# Fitting a helical minibinder to the strands of a DUF2642 protein

How can a helix cover exposed hydrophobic side chains on β-strands while also suiting the polar, partly acidic loop beside them? This is the problem posed by a site on the DUF2642 domain-containing protein from Bacillota, approached here with a 71-residue minibinder. All structures and binding effects described here are inferred by computation, and none has been measured.

Target sequence: MPWQEKIRFLIGQPVGISLTNGQGTSGVLCGTSDRKVLVIEYMYQDQFAMKQYDFYMIQDINGFPPCHNQQPLY

Starting binder: SEEELARLEARLERLRRRFRALRRRERQAIAALKAGDGGALRELRRVRAQIRSVIIQMMLTMYLQWRVRNQ

In the starting model, the binder's second helix lays I55, M58, M59, L60, M62, Y63 and W66 across a target surface that includes V28, I40, Y42, F48 and M50. On the binder's first helix, F19 rests against target loop residues Q45 and D46, and R23 hydrogen-bonds to target Y42. Mutations always refer to the binder, and each candidate is compared with its parent sequence, the best design so far.

## M59→I and Y63→N

The calculation strongly disfavors M59→I with Y63→N. In the parent, binder M59 lies among target G27, V28, I40, E41 and F48, while binder Y63 covers target I11, G12, V28 and C30. The candidate has no reliable placement, perhaps because these shorter side chains cannot span the same surface. The parent sequence stays.

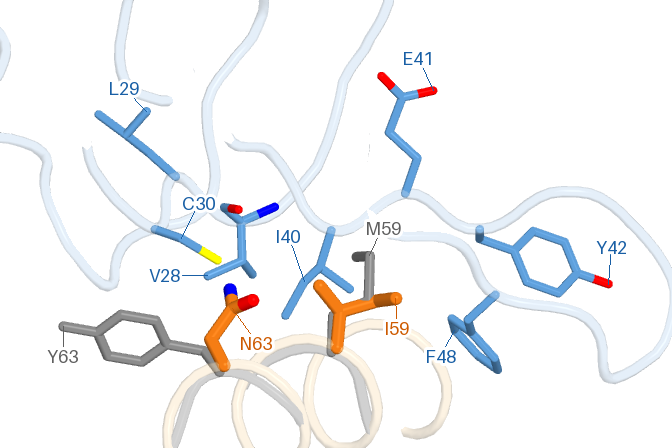
M59→I and Y63→N overlaid on the parent's pose, with old side chains gray, new ones orange and target residues, including V28, I40 and F48, blue. Throughout, dashed lines are the polar contacts of just the one model drawn; the description keeps to bonds found in a majority of the models.

## R23→M and M59→F

With R23→M and M59→F, the modelled interaction gets much weaker, and no dependable pose emerges. Methionine cannot reproduce arginine's hydrogen bond to target Y42, and a rigid phenyl ring may fit poorly between target V28, I40 and F48. Neither mutation is kept.

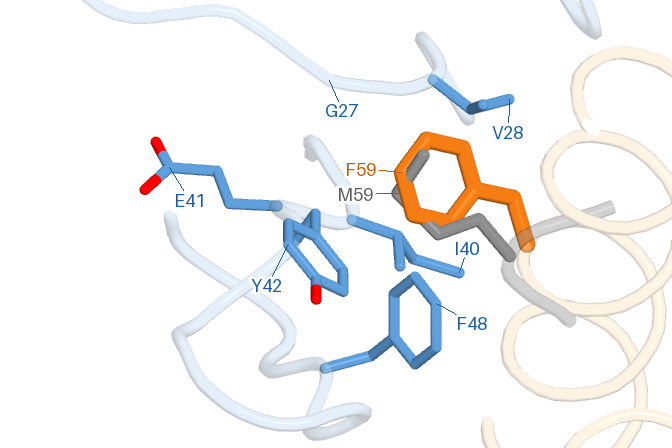
M59→F near target V28, I40, Y42 and F48.

## R23→I, I55→M and W66→M

Combining R23→I, I55→M and W66→M is heavily disfavored, so the parent stands. Binder R23 and I55 originally meet target Y42, with I55 also touching target F48, while binder W66 covers target C30 and M50. The new contacts are uncertain, but losing a hydrogen-bond donor and a broad indole ring could both matter.

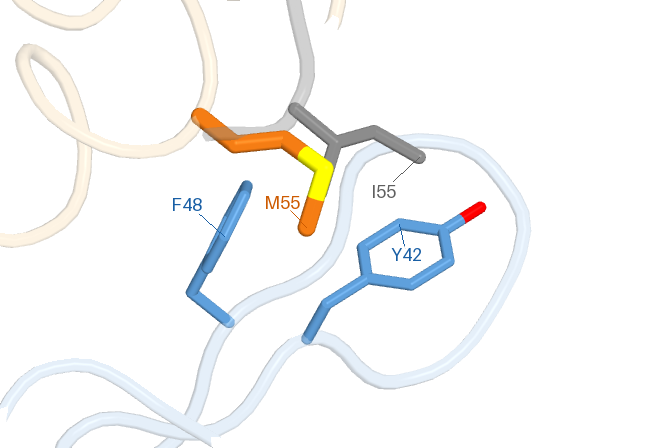
I55→M beside target Y42 and F48.

## M58→F and L60→A

M58→F plus L60→A weakens the modelled interaction sharply and is discarded. In the parent, binder M58 touches target F48 and binder L60 touches target V28. The candidate cannot be placed with confidence; phenylalanine may crowd the first contact while alanine falls short of the second.

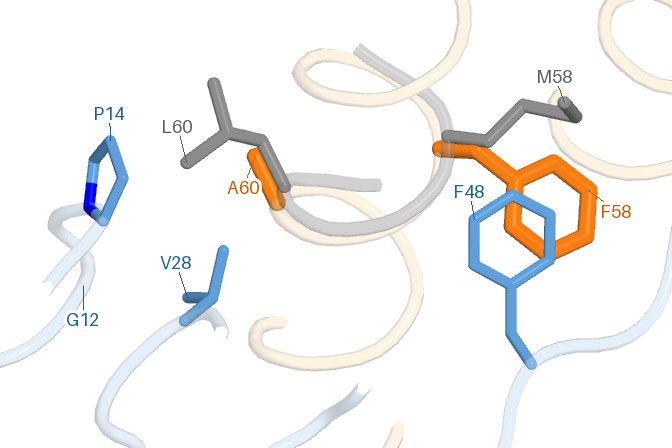
L60→A and M58→F with target G12, P14, V28 and F48.

## R23→W and I55→V

The candidate carrying R23→W and I55→V is strongly disfavored by the calculation and is dropped. Both original side chains meet target Y42, and no convincing arrangement replaces theirs. Tryptophan presents its hydrogen-bond donor quite differently from arginine, and valine offers less packing surface than isoleucine, so either could be responsible.

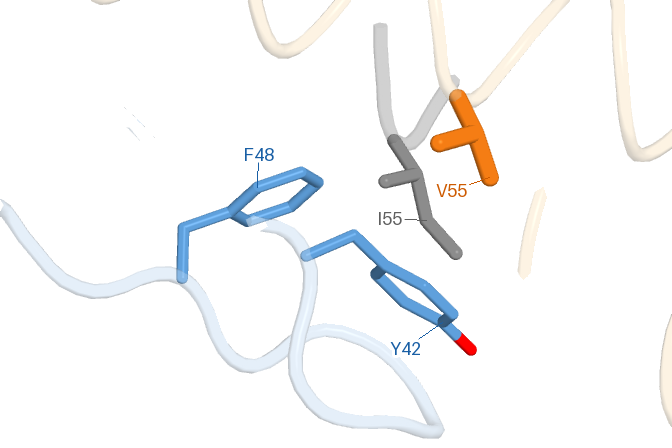
I55→V next to target Y42 and F48.

## M58→Y and M62→F

Introducing M58→Y and M62→F makes the predicted interaction far weaker, leaving the parent in place. Both methionines lie against target F48, and binder M62 also reaches target I40. The candidate's pose is unresolved, but flexible thioether chains plausibly mould around that target ring more easily than additional aromatics do.

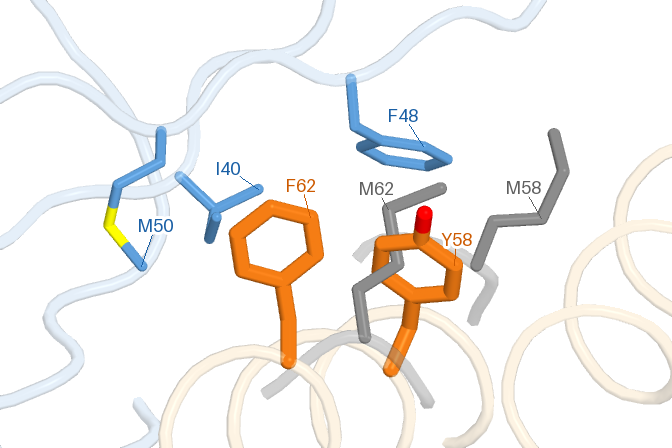
M62→F and M58→Y near target I40, F48 and M50.

## I55→Y, L60→I and Y63→I

I55→Y, L60→I and Y63→I together are disfavored by a wide margin and are not retained. They add bulk beside target Y42 and F48, move a branch point beside target V28, and remove the ring covering target I11, G12 and C30. Without a trustworthy pose or single mutants, these effects cannot be separated.

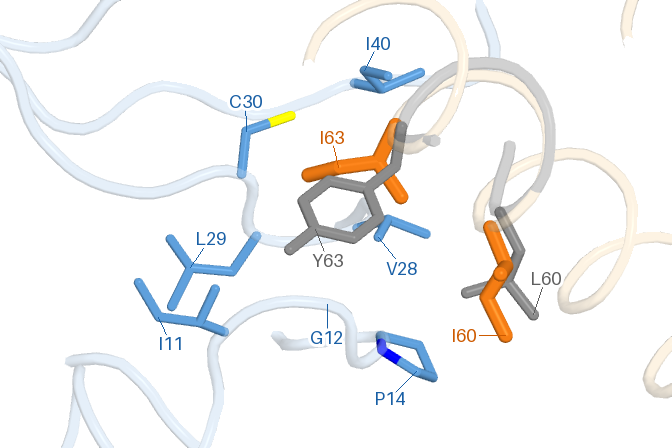
Y63→I and L60→I with target residues including I11, G12, V28 and C30.

## L60→E, M62→F and W66→F

Modelled binding falls steeply with L60→E, M62→F and W66→F, so the parent continues. No reliable complex is predicted. Glutamate would bring charge to a nonpolar contact with target V28, while the phenylalanines would stiffen the side chain at target I40 and F48 and shrink the ring over target C30 and M50.

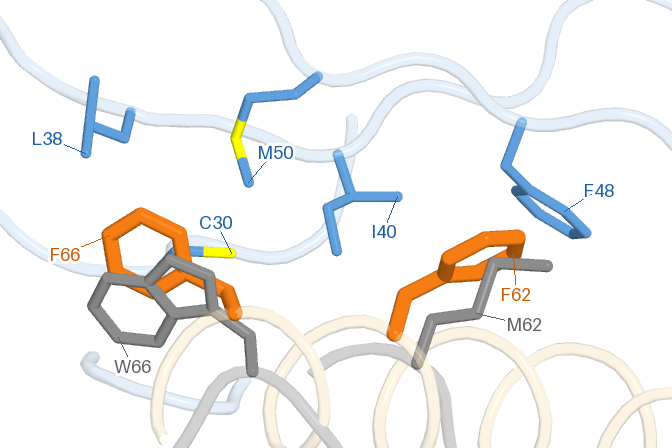
W66→F and M62→F near target C30, I40, F48 and M50.

## S53→T and Q57→E

The calculation favors S53→T with Q57→E. Neither of these second-helix positions makes a persistent target contact before or after mutation, so contacts do not explain the gain. An effect of glutamate on the charge balance of this arginine-rich binder is conceivable but untested. Both mutations enter the parent sequence.

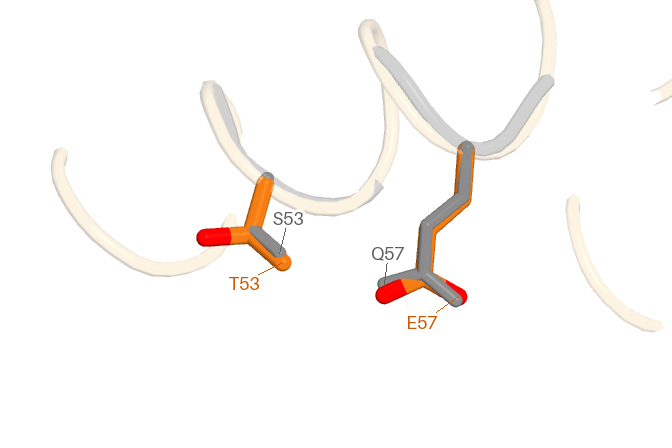
Q57→E and S53→T, with no target residue near enough to be drawn.

## R20→Q, R23→T and I55→L

Against the updated parent, R20→Q, R23→T and I55→L give a much weaker modelled interaction and are set aside. Binder R20 has no lasting contact to lose, and leucine preserves hydrophobic character near target Y42 and F48. Threonine is probably too short to replace arginine's hydrogen bond to target Y42, although the candidate's pose is too uncertain to confirm this.

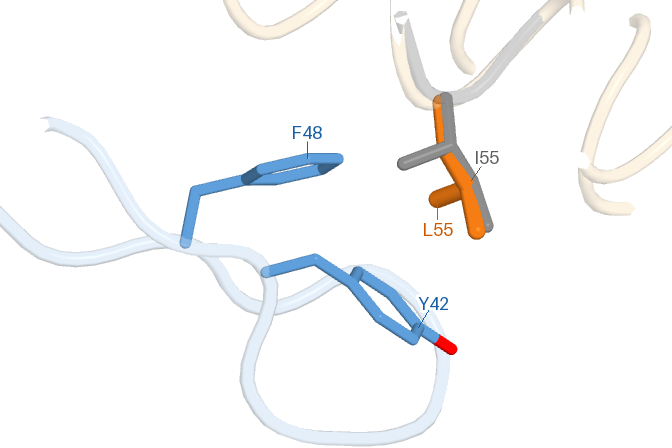
I55→L superimposed on the parent's pose beside target Y42 and F48.

## R16→E, F19→Y and R23→G

The set R16→E, F19→Y and R23→G is strongly disfavored, and the parent is unchanged. Beforehand, binder R16 grazes target D46, and binder F19 rests on target Y42, Q45 and D46; afterwards, the placement is unclear. Glutamate may repel the aspartate, while glycine gives up the hydrogen bond to target Y42 and could loosen the helix.

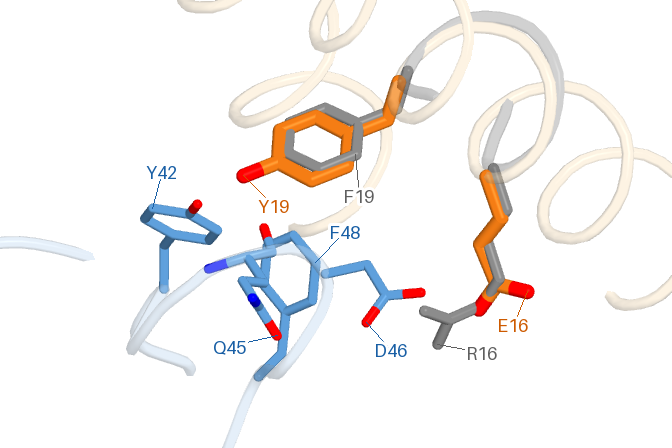
F19→Y and R16→E laid onto the parent's pose near target Y42, Q45 and D46.

## M59→L and M62→A

Under M59→L and M62→A, the computed interaction becomes far weaker, and neither is adopted. Both methionines contact target I40 and F48 in the parent, whereas the candidate finds no well-defined position. The replacements are still nonpolar, which suggests that reach and shape matter here as well as hydrophobicity.

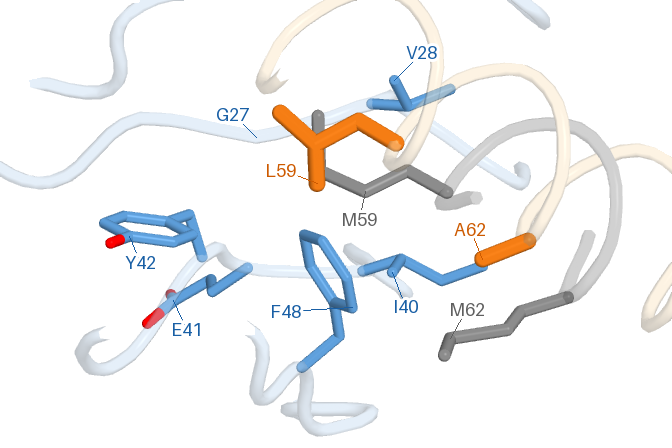
M59→L and M62→A with target residues including V28, I40 and F48.

## F19→S, R23→L and M59→Q

The calculation heavily disfavors F19→S, R23→L and M59→Q in combination, so the parent holds. The mutations remove a ring from the target loop, take away the donor to target Y42, and put an amide where methionine meets target V28, I40 and F48. Any of these might account for the lack of a credible pose.

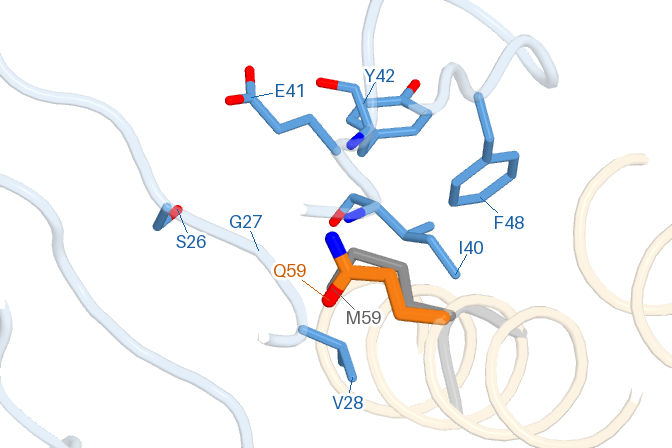
M59→Q overlaid on the parent's pose near target V28, I40, E41 and F48.

## F19→L, R20→H and I55→L

With F19→L, R20→H and I55→L, the modelled interaction gets stronger. Binder H20 hydrogen-bonds to target D46, whereas the arginine had no steady partner. Binder L19 only brushes target Q45 and D46 and lacks phenylalanine's contact with target Y42, while binder L55 maintains the packing on target Y42 and F48. Nearby, binder M59 trades target G27 for Y42.

The new hydrogen bond may outweigh the lighter loop packing, though no mutation is isolated. I55→L also appeared with R20→Q and R23→T, so that earlier loss probably owes more to its companions. All three present mutations join the parent sequence.

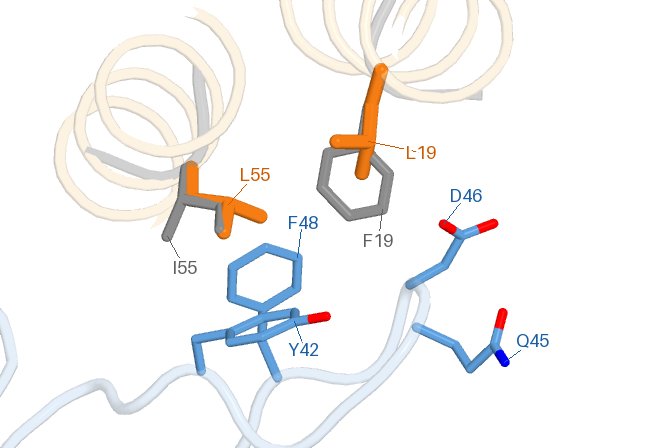
F19→L and I55→L with target Y42, Q45, D46 and F48.

## L55→T, M58→L and Y63→W

L55→T, M58→L and Y63→W weaken predicted binding greatly and are not carried forward. The new geometry is undetermined. Threonine may cover target Y42 and F48 less well than leucine, the replacement for methionine has less reach toward target F48, and tryptophan may be too large for tyrosine's place by target G12 and V28.

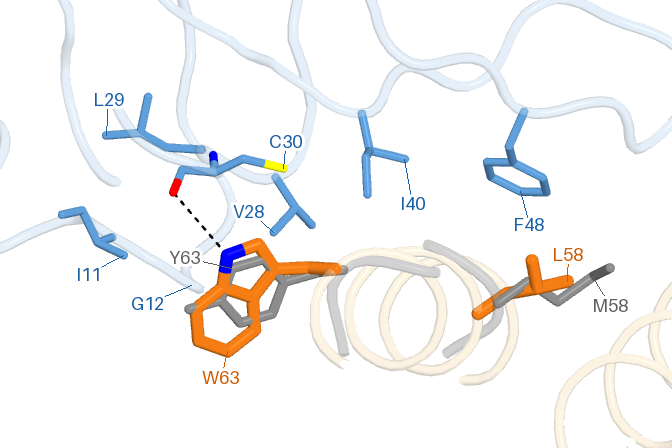
Y63→W and M58→L near target I11, G12, V28, C30 and F48.

## R23→L and K34→A

Pairing R23→L with K34→A is strongly disfavored by the calculation, and the parent is retained. Binder K34 has no regular target contact, so loss of arginine's hydrogen bond to target Y42 is the likelier reason that no secure pose is found. An indirect effect of K34→A remains possible.

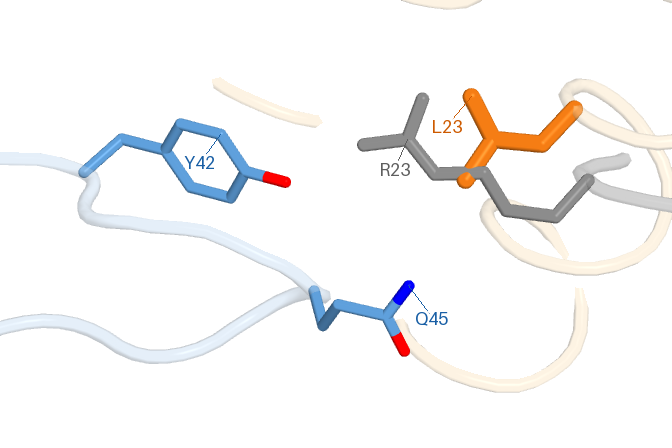
R23→L beside target Y42 and Q45.

## The resulting design and the target's preferences

The best design overall carries F19→L, R20→H, S53→T, I55→L and Q57→E. The calculation favors it over the start and predicts its interface with confidence.

Final binder: SEEELARLEARLERLRRRLHALRRRERQAIAALKAGDGGALRELRRVRAQIRTVLIEMMLTMYLQWRVRNQ

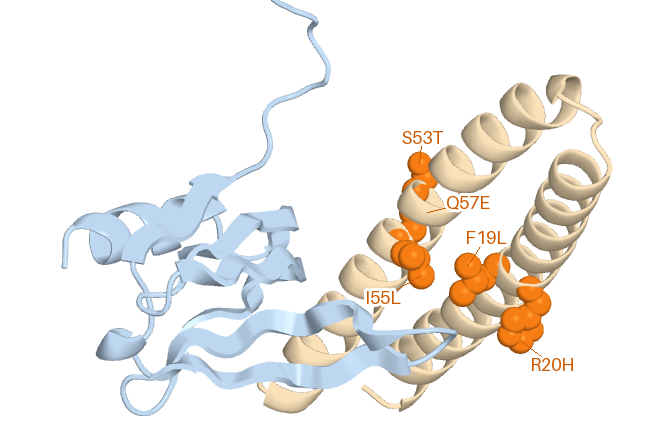
The whole final complex, with the target pale blue, the binder pale orange and side chains that differ from the start as orange spheres.

Over the strands, the predictions favor a hydrophobic helix face with a flexible centre. On the binder, this means M58, M59 and M62 around target F48, leucine or isoleucine at 55 against target Y42 and F48, and L60 on target V28. Aromatic residues complete the face, with binder Y63 over target I11, G12, V28 and C30, and binder W66 over target C30 and M50.

At the polar edge, the predictions favor hydrogen-bond donors: binder R23 for target Y42 and, alongside L19 and L55, binder H20 for target D46. Every candidate lacking R23 is strongly disfavored. The calculations also argue against exchanging the central methionines for rings, branched chains or small residues, putting polar groups on the hydrophobic face, or resizing binder Y63 and W66. Because every candidate combines mutations, these preferences are better supported as a pattern than at any single position.